A tryptophan sits on a loop of the target, a glycoside hydrolase family 19 catalytic domain-containing protein, and offers its broad indole ring to a site that also holds acidic, basic and nonpolar side chains.

Target sequence: MRRRIAAILSSLALGGAVVALQPAPSASAAGFVVSESQFNQMFPNRNSFYTYSGLTDALSAYPGFANTGSDTVKKQEAAAFLANVNHETGGLVYVVEQNTSNYPHYCDASQPYGCPAGQAAYYGRGPIQLSWNFNYKAAGDALGIDLLNNPYQVEQNASVAWKTGLWYWNTQSGPGTMTPHNAMVNSAGFGQTIRSINGSLECDGKNPAQVQSRVDAYQKFTQILGVSPGDNLYC

Starting minibinder, 70 residues: RQGFLRQQAHLRIFARKARRRGYEVDDDELADSFAELFDSDEADEFLDLFSDMLQGDDDAFRELFRRLQR

Folding the sequences together gives this model.
Amino acid sequence: MRRRIAAILSSLALGGAVVALQPAPSASAAGFVVSESQFNQMFPNRNSFYTYSGLTDALSAYPGFANTGSDTVKKQEAAAFLANVNHETGGLVYVVEQNTSNYPHYCDASQPYGCPAGQAAYYGRGPIQLSWNFNYKAAGDALGIDLLNNPYQVEQNASVAWKTGLWYWNTQSGPGTMTPHNAMVNSAGFGQTIRSINGSLECDGKNPAQVQSRVDAYQKFTQILGVSPGDNLYC
Amino acid sequence: RQGFLRQQAHLRIFARKARRRGYEVDDDELADSFAELFDSDEADEFLDLFSDMLQGDDDAFRELFRRLQR
Repeated sequence: MRRRIAAILSSLALGGAVVALQPAPSASAAGFVVSESQFNQMFPNRNSFYTYSGLTDALSAYPGFANTGSDTVKKQEAAAFLANVNHETGGLVYVVEQNTSNYPHYCDASQPYGCPAGQAAYYGRGPIQLSWNFNYKAAGDALGIDLLNNPYQVEQNASVAWKTGLWYWNTQSGPGTMTPHNAMVNSAGFGQTIRSINGSLECDGKNPAQVQSRVDAYQKFTQILGVSPGDNLYC
Repeated sequence: RQGFLRQQAHLRIFARKARRRGYEVDDDELADSFAELFDSDEADEFLDLFSDMLQGDDDAFRELFRRLQR
């Protein structure tokens, strides 16, 4: 059961005495707009590592995610995040980067903190394929989890893996002008989320097939959630 | 194929190192070259050279620069 401290449901003690109060469950007070059934429908072939409970647990790290604005905007943001995750992981099939010959390429030794877990330790992991020593460092610092020294947590703990995806979504603009979170809550459109994720290599005609793949997933996921995809789907 | 964080980091790091060495870098042209190389049979060799450049190999930087021009 998720822990919830949304409301004090019973302060009444009868028989003339107040007894120990049972706190309201707190974990699902955020009311995530994607149900487990809808999540399974979006990702019918997902790796068992990517648990729904791991995702809902991770939401506490960014309480505004899919929880800002109208019901429609909340659902649009959840769909947008999951559509981009779908693209990056082949439908949540892949937990770690499959081509192991690439593993040594993600250490930028010019960073003052280096690669303390090893040159080959910062390969792609999790729902956004977190990679490079400096991204593990930045995500770790934001989350209060020592990912620089312990990067394997991102393939071993589903909640940690999901938190790294939410970290990028809520805090990073990438090649874009705004975070993907801000793009959705300000109705800039799904296309702006693509720009913030990989726009310099996909947007403005550079790879229309990749852009279309993200848009297709987004349209499917908004349909599953029963909302319009909104405007400005492309970049 | 590489995920977006991997591809974007390569582009950004190379552009920064080239500018520090006094080269003019057109971001749009560089992105076209990287997109093409990441889709090519040369991707693995390119990544090996990139790793050498990150460890301070000036010859690797020059070879990467040459390949990105064509």

That tryptophan is W132. The binder's first helix lies against it, while helix 2 reaches the target's K206 and helix 3 its H105. Residues numbered up to 70 here belong to the binder, and all higher numbers to the target. The structures and binding outcomes below are computed predictions, not experimental observations. Each step starts from the best design so far, called the incumbent.

## Step 1: I13V and L47I

Edited by I13V and L47I, the binder is predicted to bind less strongly, so the starting design stays. I13, in helix 1, rests on the target's W132 and F134, but the shorter valine reaches only F134. Position 47, in helix 3, meets H105 with either side chain. Lost packing on the tryptophan is the likelier cause, though the pairing leaves that open.

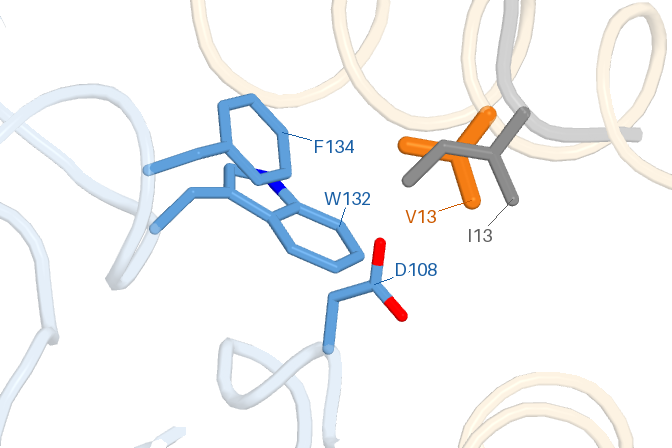
Close-up of I13V, with the old side chain in gray, the new one in orange and the target's D108, W132 and F134 in blue. Dashes in these pictures mark polar contacts in a single prediction; a bond that most other predictions lack is treated as absent in the text.

## Step 2: L54A

With the incumbent as the baseline, L54A leaves predicted affinity about level and is not kept. In helix 3, alanine still touches the target's W132, giving up D108 but adding a backbone hydrogen bond to A109. The binder's Q55 gains hydrogen bonds to P104 and Q119, while I13 loses F134 and D48 loses H105. These gains and losses may cancel.

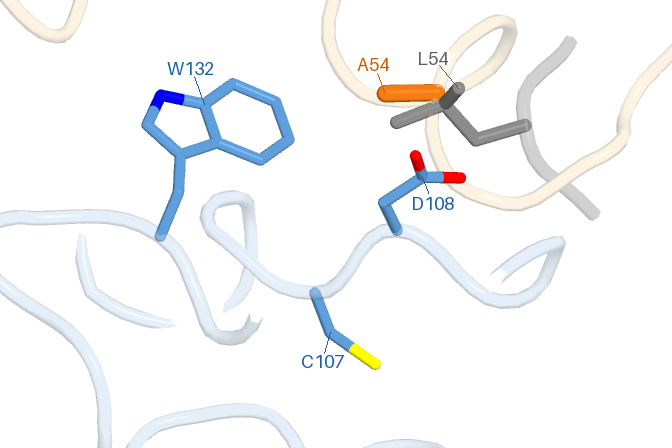
L54A beside the target's C107, D108 and W132.

## Step 3: F4K and R12Y

In silico, affinity declines with F4K and R12Y, and both are dropped. F4, early in helix 1, nestles among the target's E88, I128, Y168, I197 and N198. Lysine retains only the backbone hydrogen bond to E88 and packing on N198, and the binder shifts on the target. R12 only grazed F134, and tyrosine finds no lasting partner, so the disruption at position 4 probably matters more.

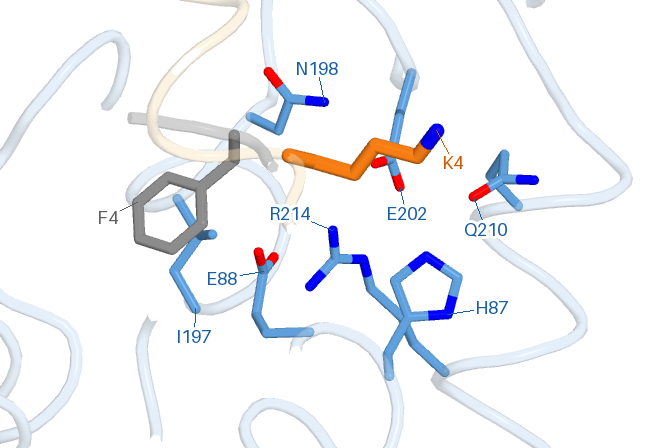
F4K among target residues including E88, I197, N198 and R214.

## Step 4: A9G and K17H

The variant with A9G and K17H is predicted to bind more tightly and becomes the incumbent. Both positions lie in helix 1. A9 pressed against the target's W132 and F134, which glycine only brushes, and position 17 makes no steady contact before or after. Nearby, the binder's L5 gains packing on I128 and a backbone hydrogen bond to W132, and R6 gains a backbone bond to S131, although A31 loses K206 and D48 its bond to H105. Removing a methyl group may let the helix settle closer to the tryptophan's loop, but neither change is tested alone.

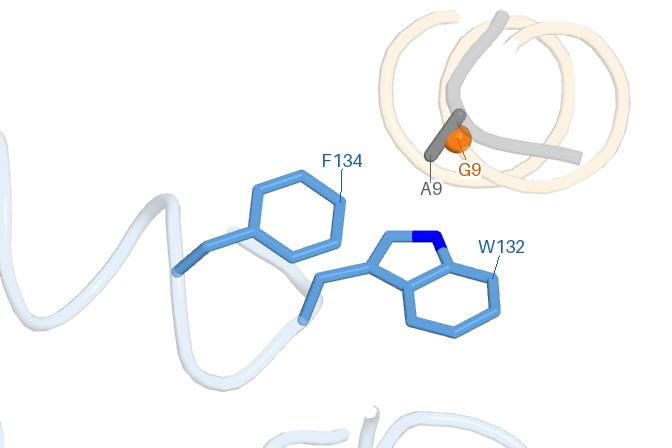
A9G next to the target's W132 and F134.

## Step 5: R1Q and L54A

Benchmarked against the incumbent, R1Q with L54A ranks about equally for predicted binding and is not adopted. At the binder's N-terminus, arginine skims the target's H87 and Q210, and glutamine only H87. Alanine at 54 loses W132, while the binder's D28 gains a salt bridge to K206. Neither replaced side chain appears essential here.

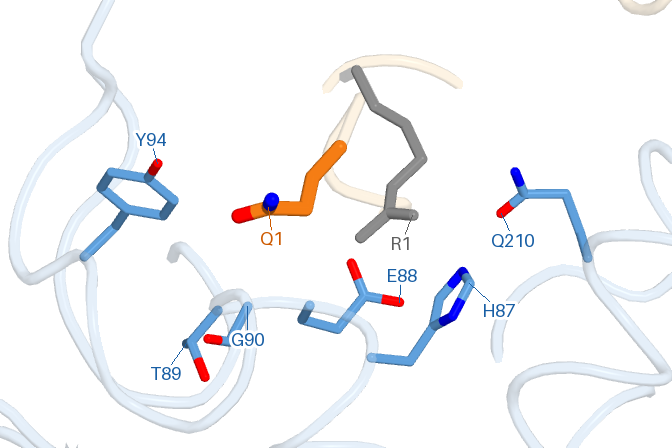
R1Q with target residues including H87, E88 and Q210.

## Step 6: L5F

Given L5F, the binder is expected to hold the target less strongly, so leucine stays. L5, in helix 1, fits against the target's I128, L130 and Y168 and bonds through its backbone to W132. Phenylalanine instead meets Y168 and I197 and bonds to E88, while the neighbouring F4 loses its packing on E88, I128 and Y168. The larger ring seems to crowd its neighbour without reproducing leucine's fit.

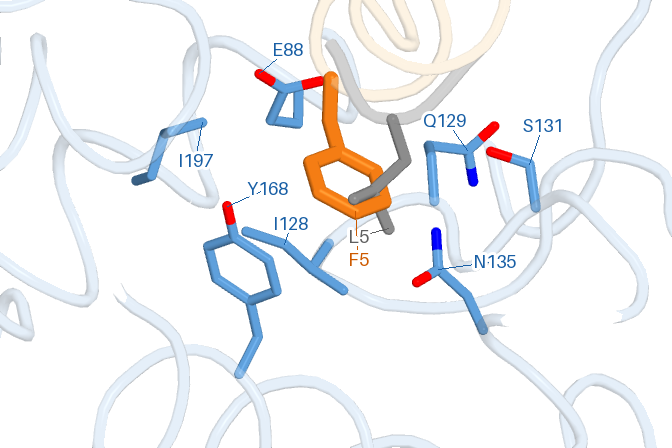
L5F amid target residues including E88, I128, Y168 and I197.

## Step 7: F4R and F34L

Relative to the incumbent, F4R with F34L lowers predicted affinity sharply, and the pair is discarded. Arginine leaves the target's I128, Y168 and I197 and hydrogen-bonds to Q210. The binder moves, and its L5 and R6 lose their backbone bonds to W132 and S131, respectively. Position 34, in helix 2, hardly reaches L201 either way, which suggests that the long, charged side chain at 4 is the main problem.

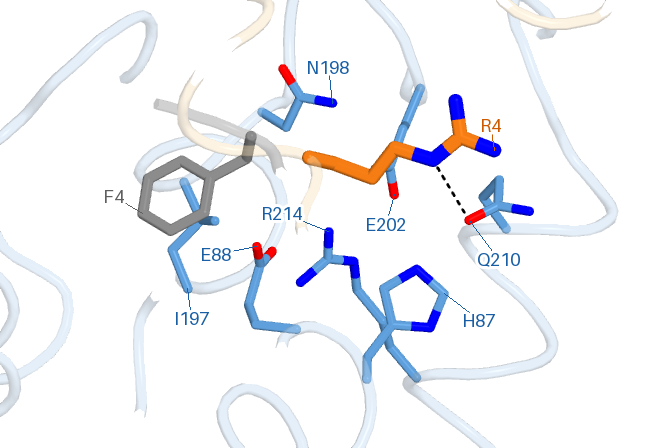
F4R with target residues including E88, N198, Q210 and R214.

## Step 8: L5G and R20Y

With L5G and R20Y, computed affinity falls far below the incumbent's, and neither is kept. Glycine preserves the backbone bond to the target's W132 but has no side chain to cover I128, L130 and Y168. The binder's F4 and R6 lose contacts too. Farther along helix 1, R20Y gives up only a glancing touch on S110, so the vacated hydrophobic patch is the more plausible cause.

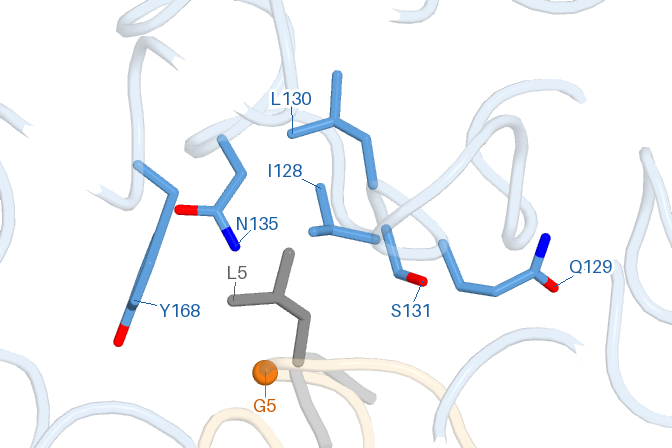
L5G facing target residues including I128, L130 and Y168.

## Step 9: R6D and A35F

The variant with R6D and A35F is modelled as binding far less tightly, and the incumbent stands. R6, in helix 1, forms a salt bridge with the target's E97. Aspartate keeps the contacts with Y106, S131 and W132 but puts a negative charge beside that glutamate. In helix 2, F35 meets N207, while the binder's F38 loses L201. Charge repulsion is a natural explanation, though the added bulk may contribute.

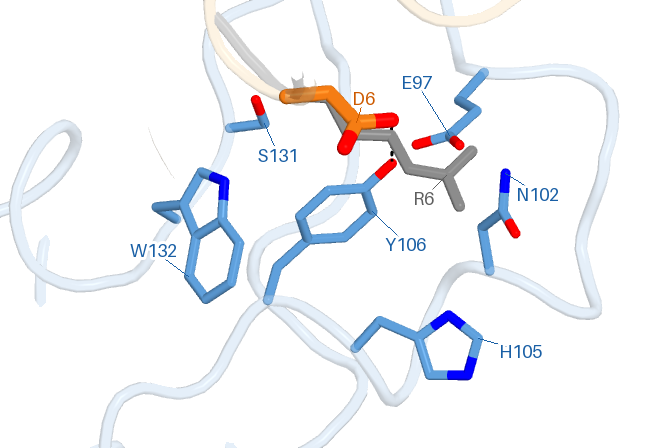
R6D near target residues including E97, Y106, S131 and W132.

## Step 10: F4I

Set against the incumbent, F4I ranks far lower for predicted binding and is dropped. Isoleucine holds on to the target's E88, I197 and N198 but misses I128 and Y168, and the binder's F38 again loses L201. The branched side chain apparently sacrifices the ring's reach while offering nothing to the polar groups around it.

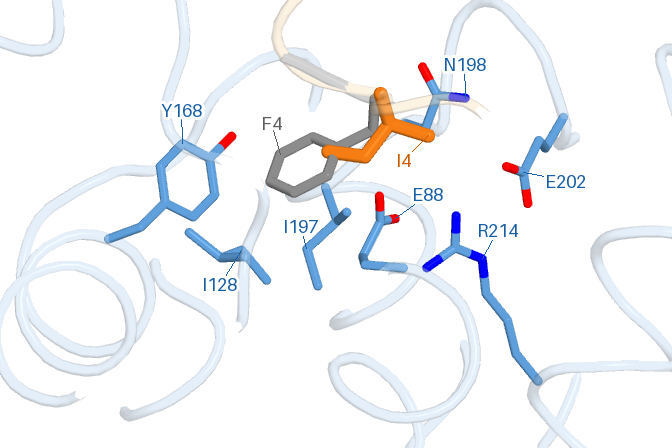
F4I among target residues including E88, I128, Y168 and N198.

## Step 11: H10F

If the binder takes H10F, it is predicted to bind about as strongly, and histidine stays. In helix 1, H10 leans on the target's W132, and phenylalanine adds H105 and Y106. The contacts do not explain why the extra packing brings no clear gain.

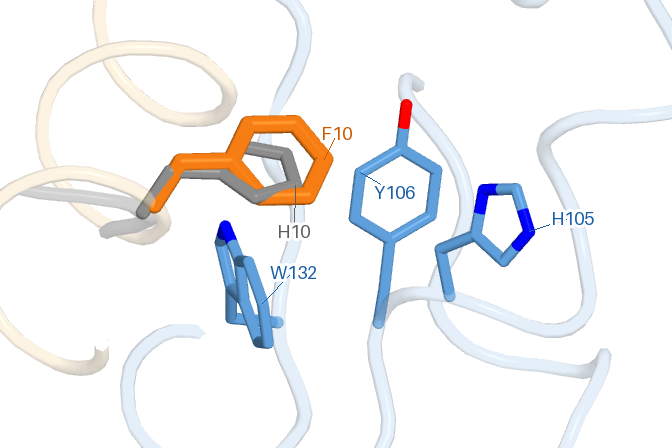
H10F beside the target's H105, Y106 and W132.

## Step 12: F4S

With the incumbent as the baseline, F4S raises predicted affinity and is carried forward alongside A9G and K17H. Serine gives up the ring's packing on the target's E88, I128 and Y168, but keeps the backbone bond to E88 and adds hydrogen bonds to E88, N198 and R214. The binder's R6 also gains a bond to Q129, and Q2 and Q8 gain packing, while L5 loses its bond to W132. A small hydroxyl seems to satisfy this polar cluster in a way that isoleucine cannot, and without the length and charge of lysine or arginine.

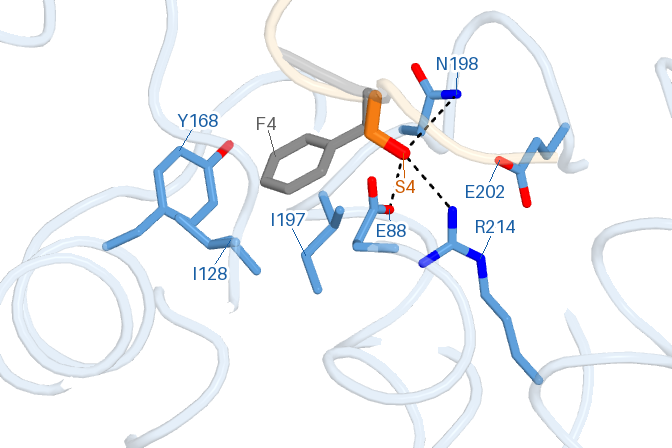
F4S among target residues including E88, N198 and R214.

## Step 13: H10M and L54A

In silico, H10M with L54A loses affinity relative to the new incumbent, and both are set aside. Methionine still lies against the target's W132, but alanine leaves it and only grazes C107 and A109. Amid other rearrangements, the binder's S4 loses its bond to N198 and R6 its packing on E97. L54A was about neutral earlier, so the cost may come from methionine, the combination or the altered background.

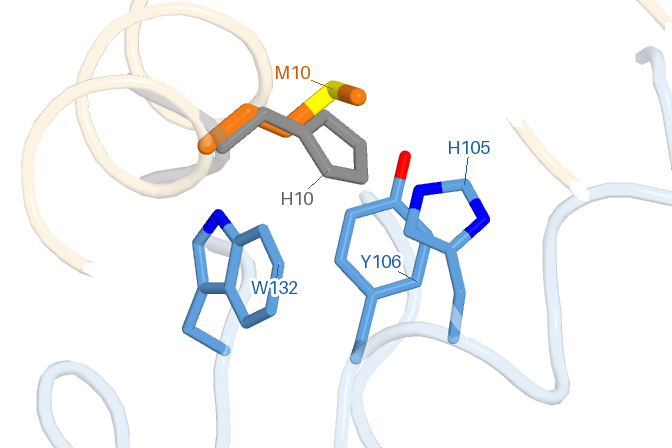
H10M with the target's H105, Y106 and W132.

## Step 14: D48E

The D48E variant is expected to bind about as tightly as the incumbent and is not adopted. In helix 3, D48 now scarcely reaches the target's H105, and glutamate makes no stable contact. Exchanging acids at the rim of the interface seems to matter little.

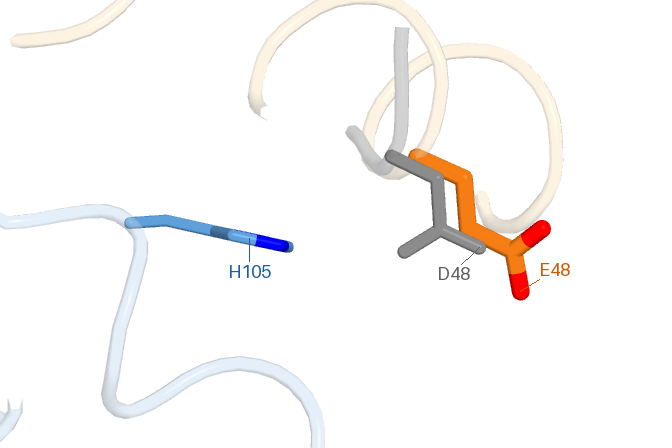
D48E and the target's H105.

## Step 15: R6F and D28W

Benchmarked against the incumbent, R6F with D28W ranks lower for predicted binding, so neither stays. Phenylalanine lies against the target's N102 and Y106 but forfeits arginine's salt bridge to E97 and its bonds to Q129, S131 and W132. In helix 2, tryptophan replaces the salt bridge to K206 with a faint touch. Each change removes a charge pair, and either could account for the decline.

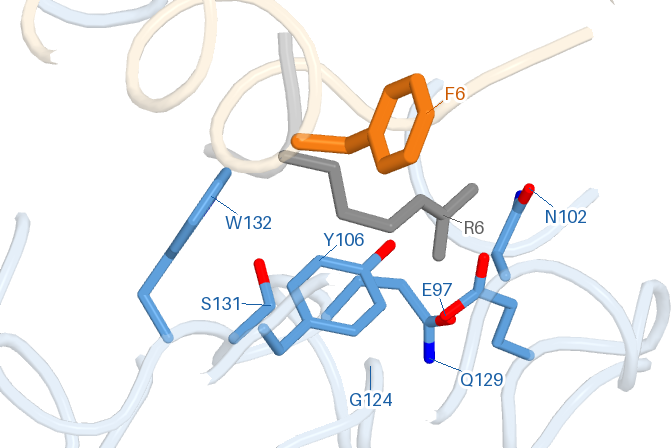
R6F with target residues including E97, N102, Y106 and Q129.

## Step 16: L47I

Edited by L47I alone, the binder is predicted to bind about as strongly, and the incumbent is unchanged. Leucine brushes the target's N102 and H105, whereas isoleucine sits more firmly on H105. This tolerance fits the idea that I13V caused the loss in step 1, although the background differs.

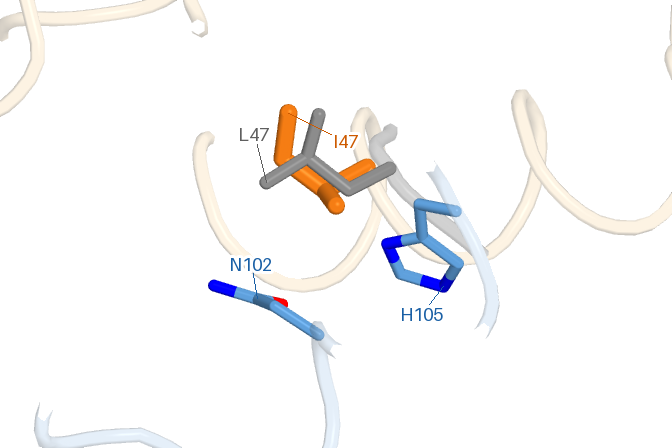
L47I next to the target's N102 and H105.

## Step 17: A35I

Compared with the incumbent, A35I lowers predicted affinity and is not kept. A35 rests on the target's L201, and isoleucine reaches K206 as well. In helix 1, however, Q7 and Q8 lose their hydrogen bonds to N198, with Q8 turning to Y168 and I197. Extra bulk under helix 2 may disturb the seating of helix 1.

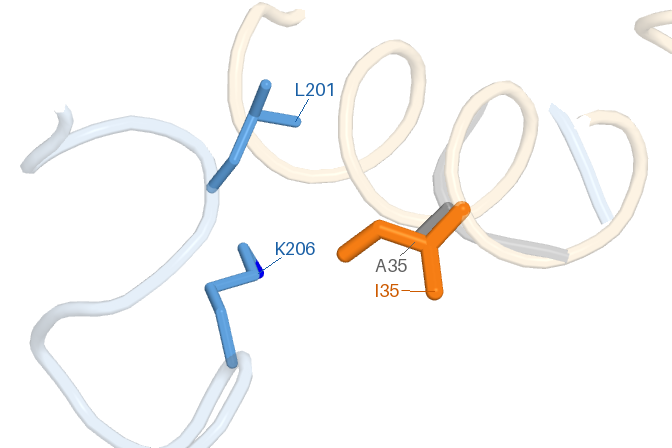
A35I by the target's L201 and K206, with the old binder laid onto the new pose.

## The final design

The best design is the one from step 12. It carries F4S, A9G and K17H, and ranks far above the start for predicted binding.

Final sequence: RQGSLRQQGHLRIFARHARRRGYEVDDDELADSFAELFDSDEADEFLDLFSDMLQGDDDAFRELFRRLQR

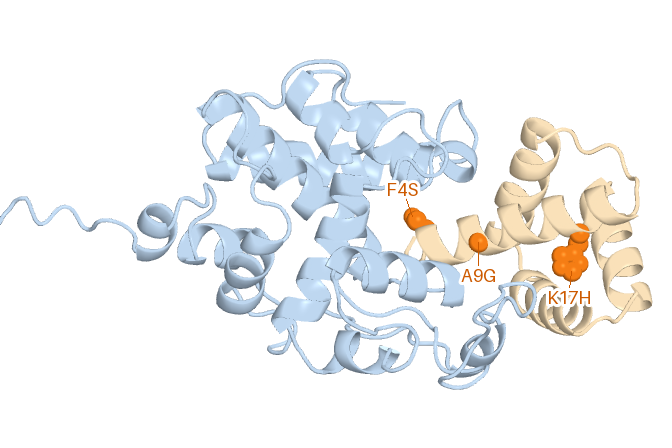
The whole final complex, with the target in pale blue, the binder in pale orange and side chains that differ from the start as orange spheres.

## What this target wants

In the confidently modelled final interface, the start of helix 1 does most of the work. At binder position 4, the predictions favor a small hydroxyl that bonds to the target's E88, N198 and R214. Phenylalanine is the next best tried, while isoleucine and the variants carrying lysine or arginine fare worse. Position 5 prefers leucine against I128, L130 and Y168, over either a ring or no side chain. Position 6 appears best served by arginine paired with E97, and an acid there is worth avoiding.

Around the target's W132, the predictions favor glycine at 9, tested only together with histidine at 17, and probably the full reach of isoleucine at 13. In helix 2, they favor a small residue at 35 against L201, and the best design keeps D28 and D32 paired with K206. Helix 3 tolerates conservative changes at 47 and 48 without benefiting. Overall, the predictions favor matched charges and hydrogen bonds around a snug leucine over bulk that merely adds contact.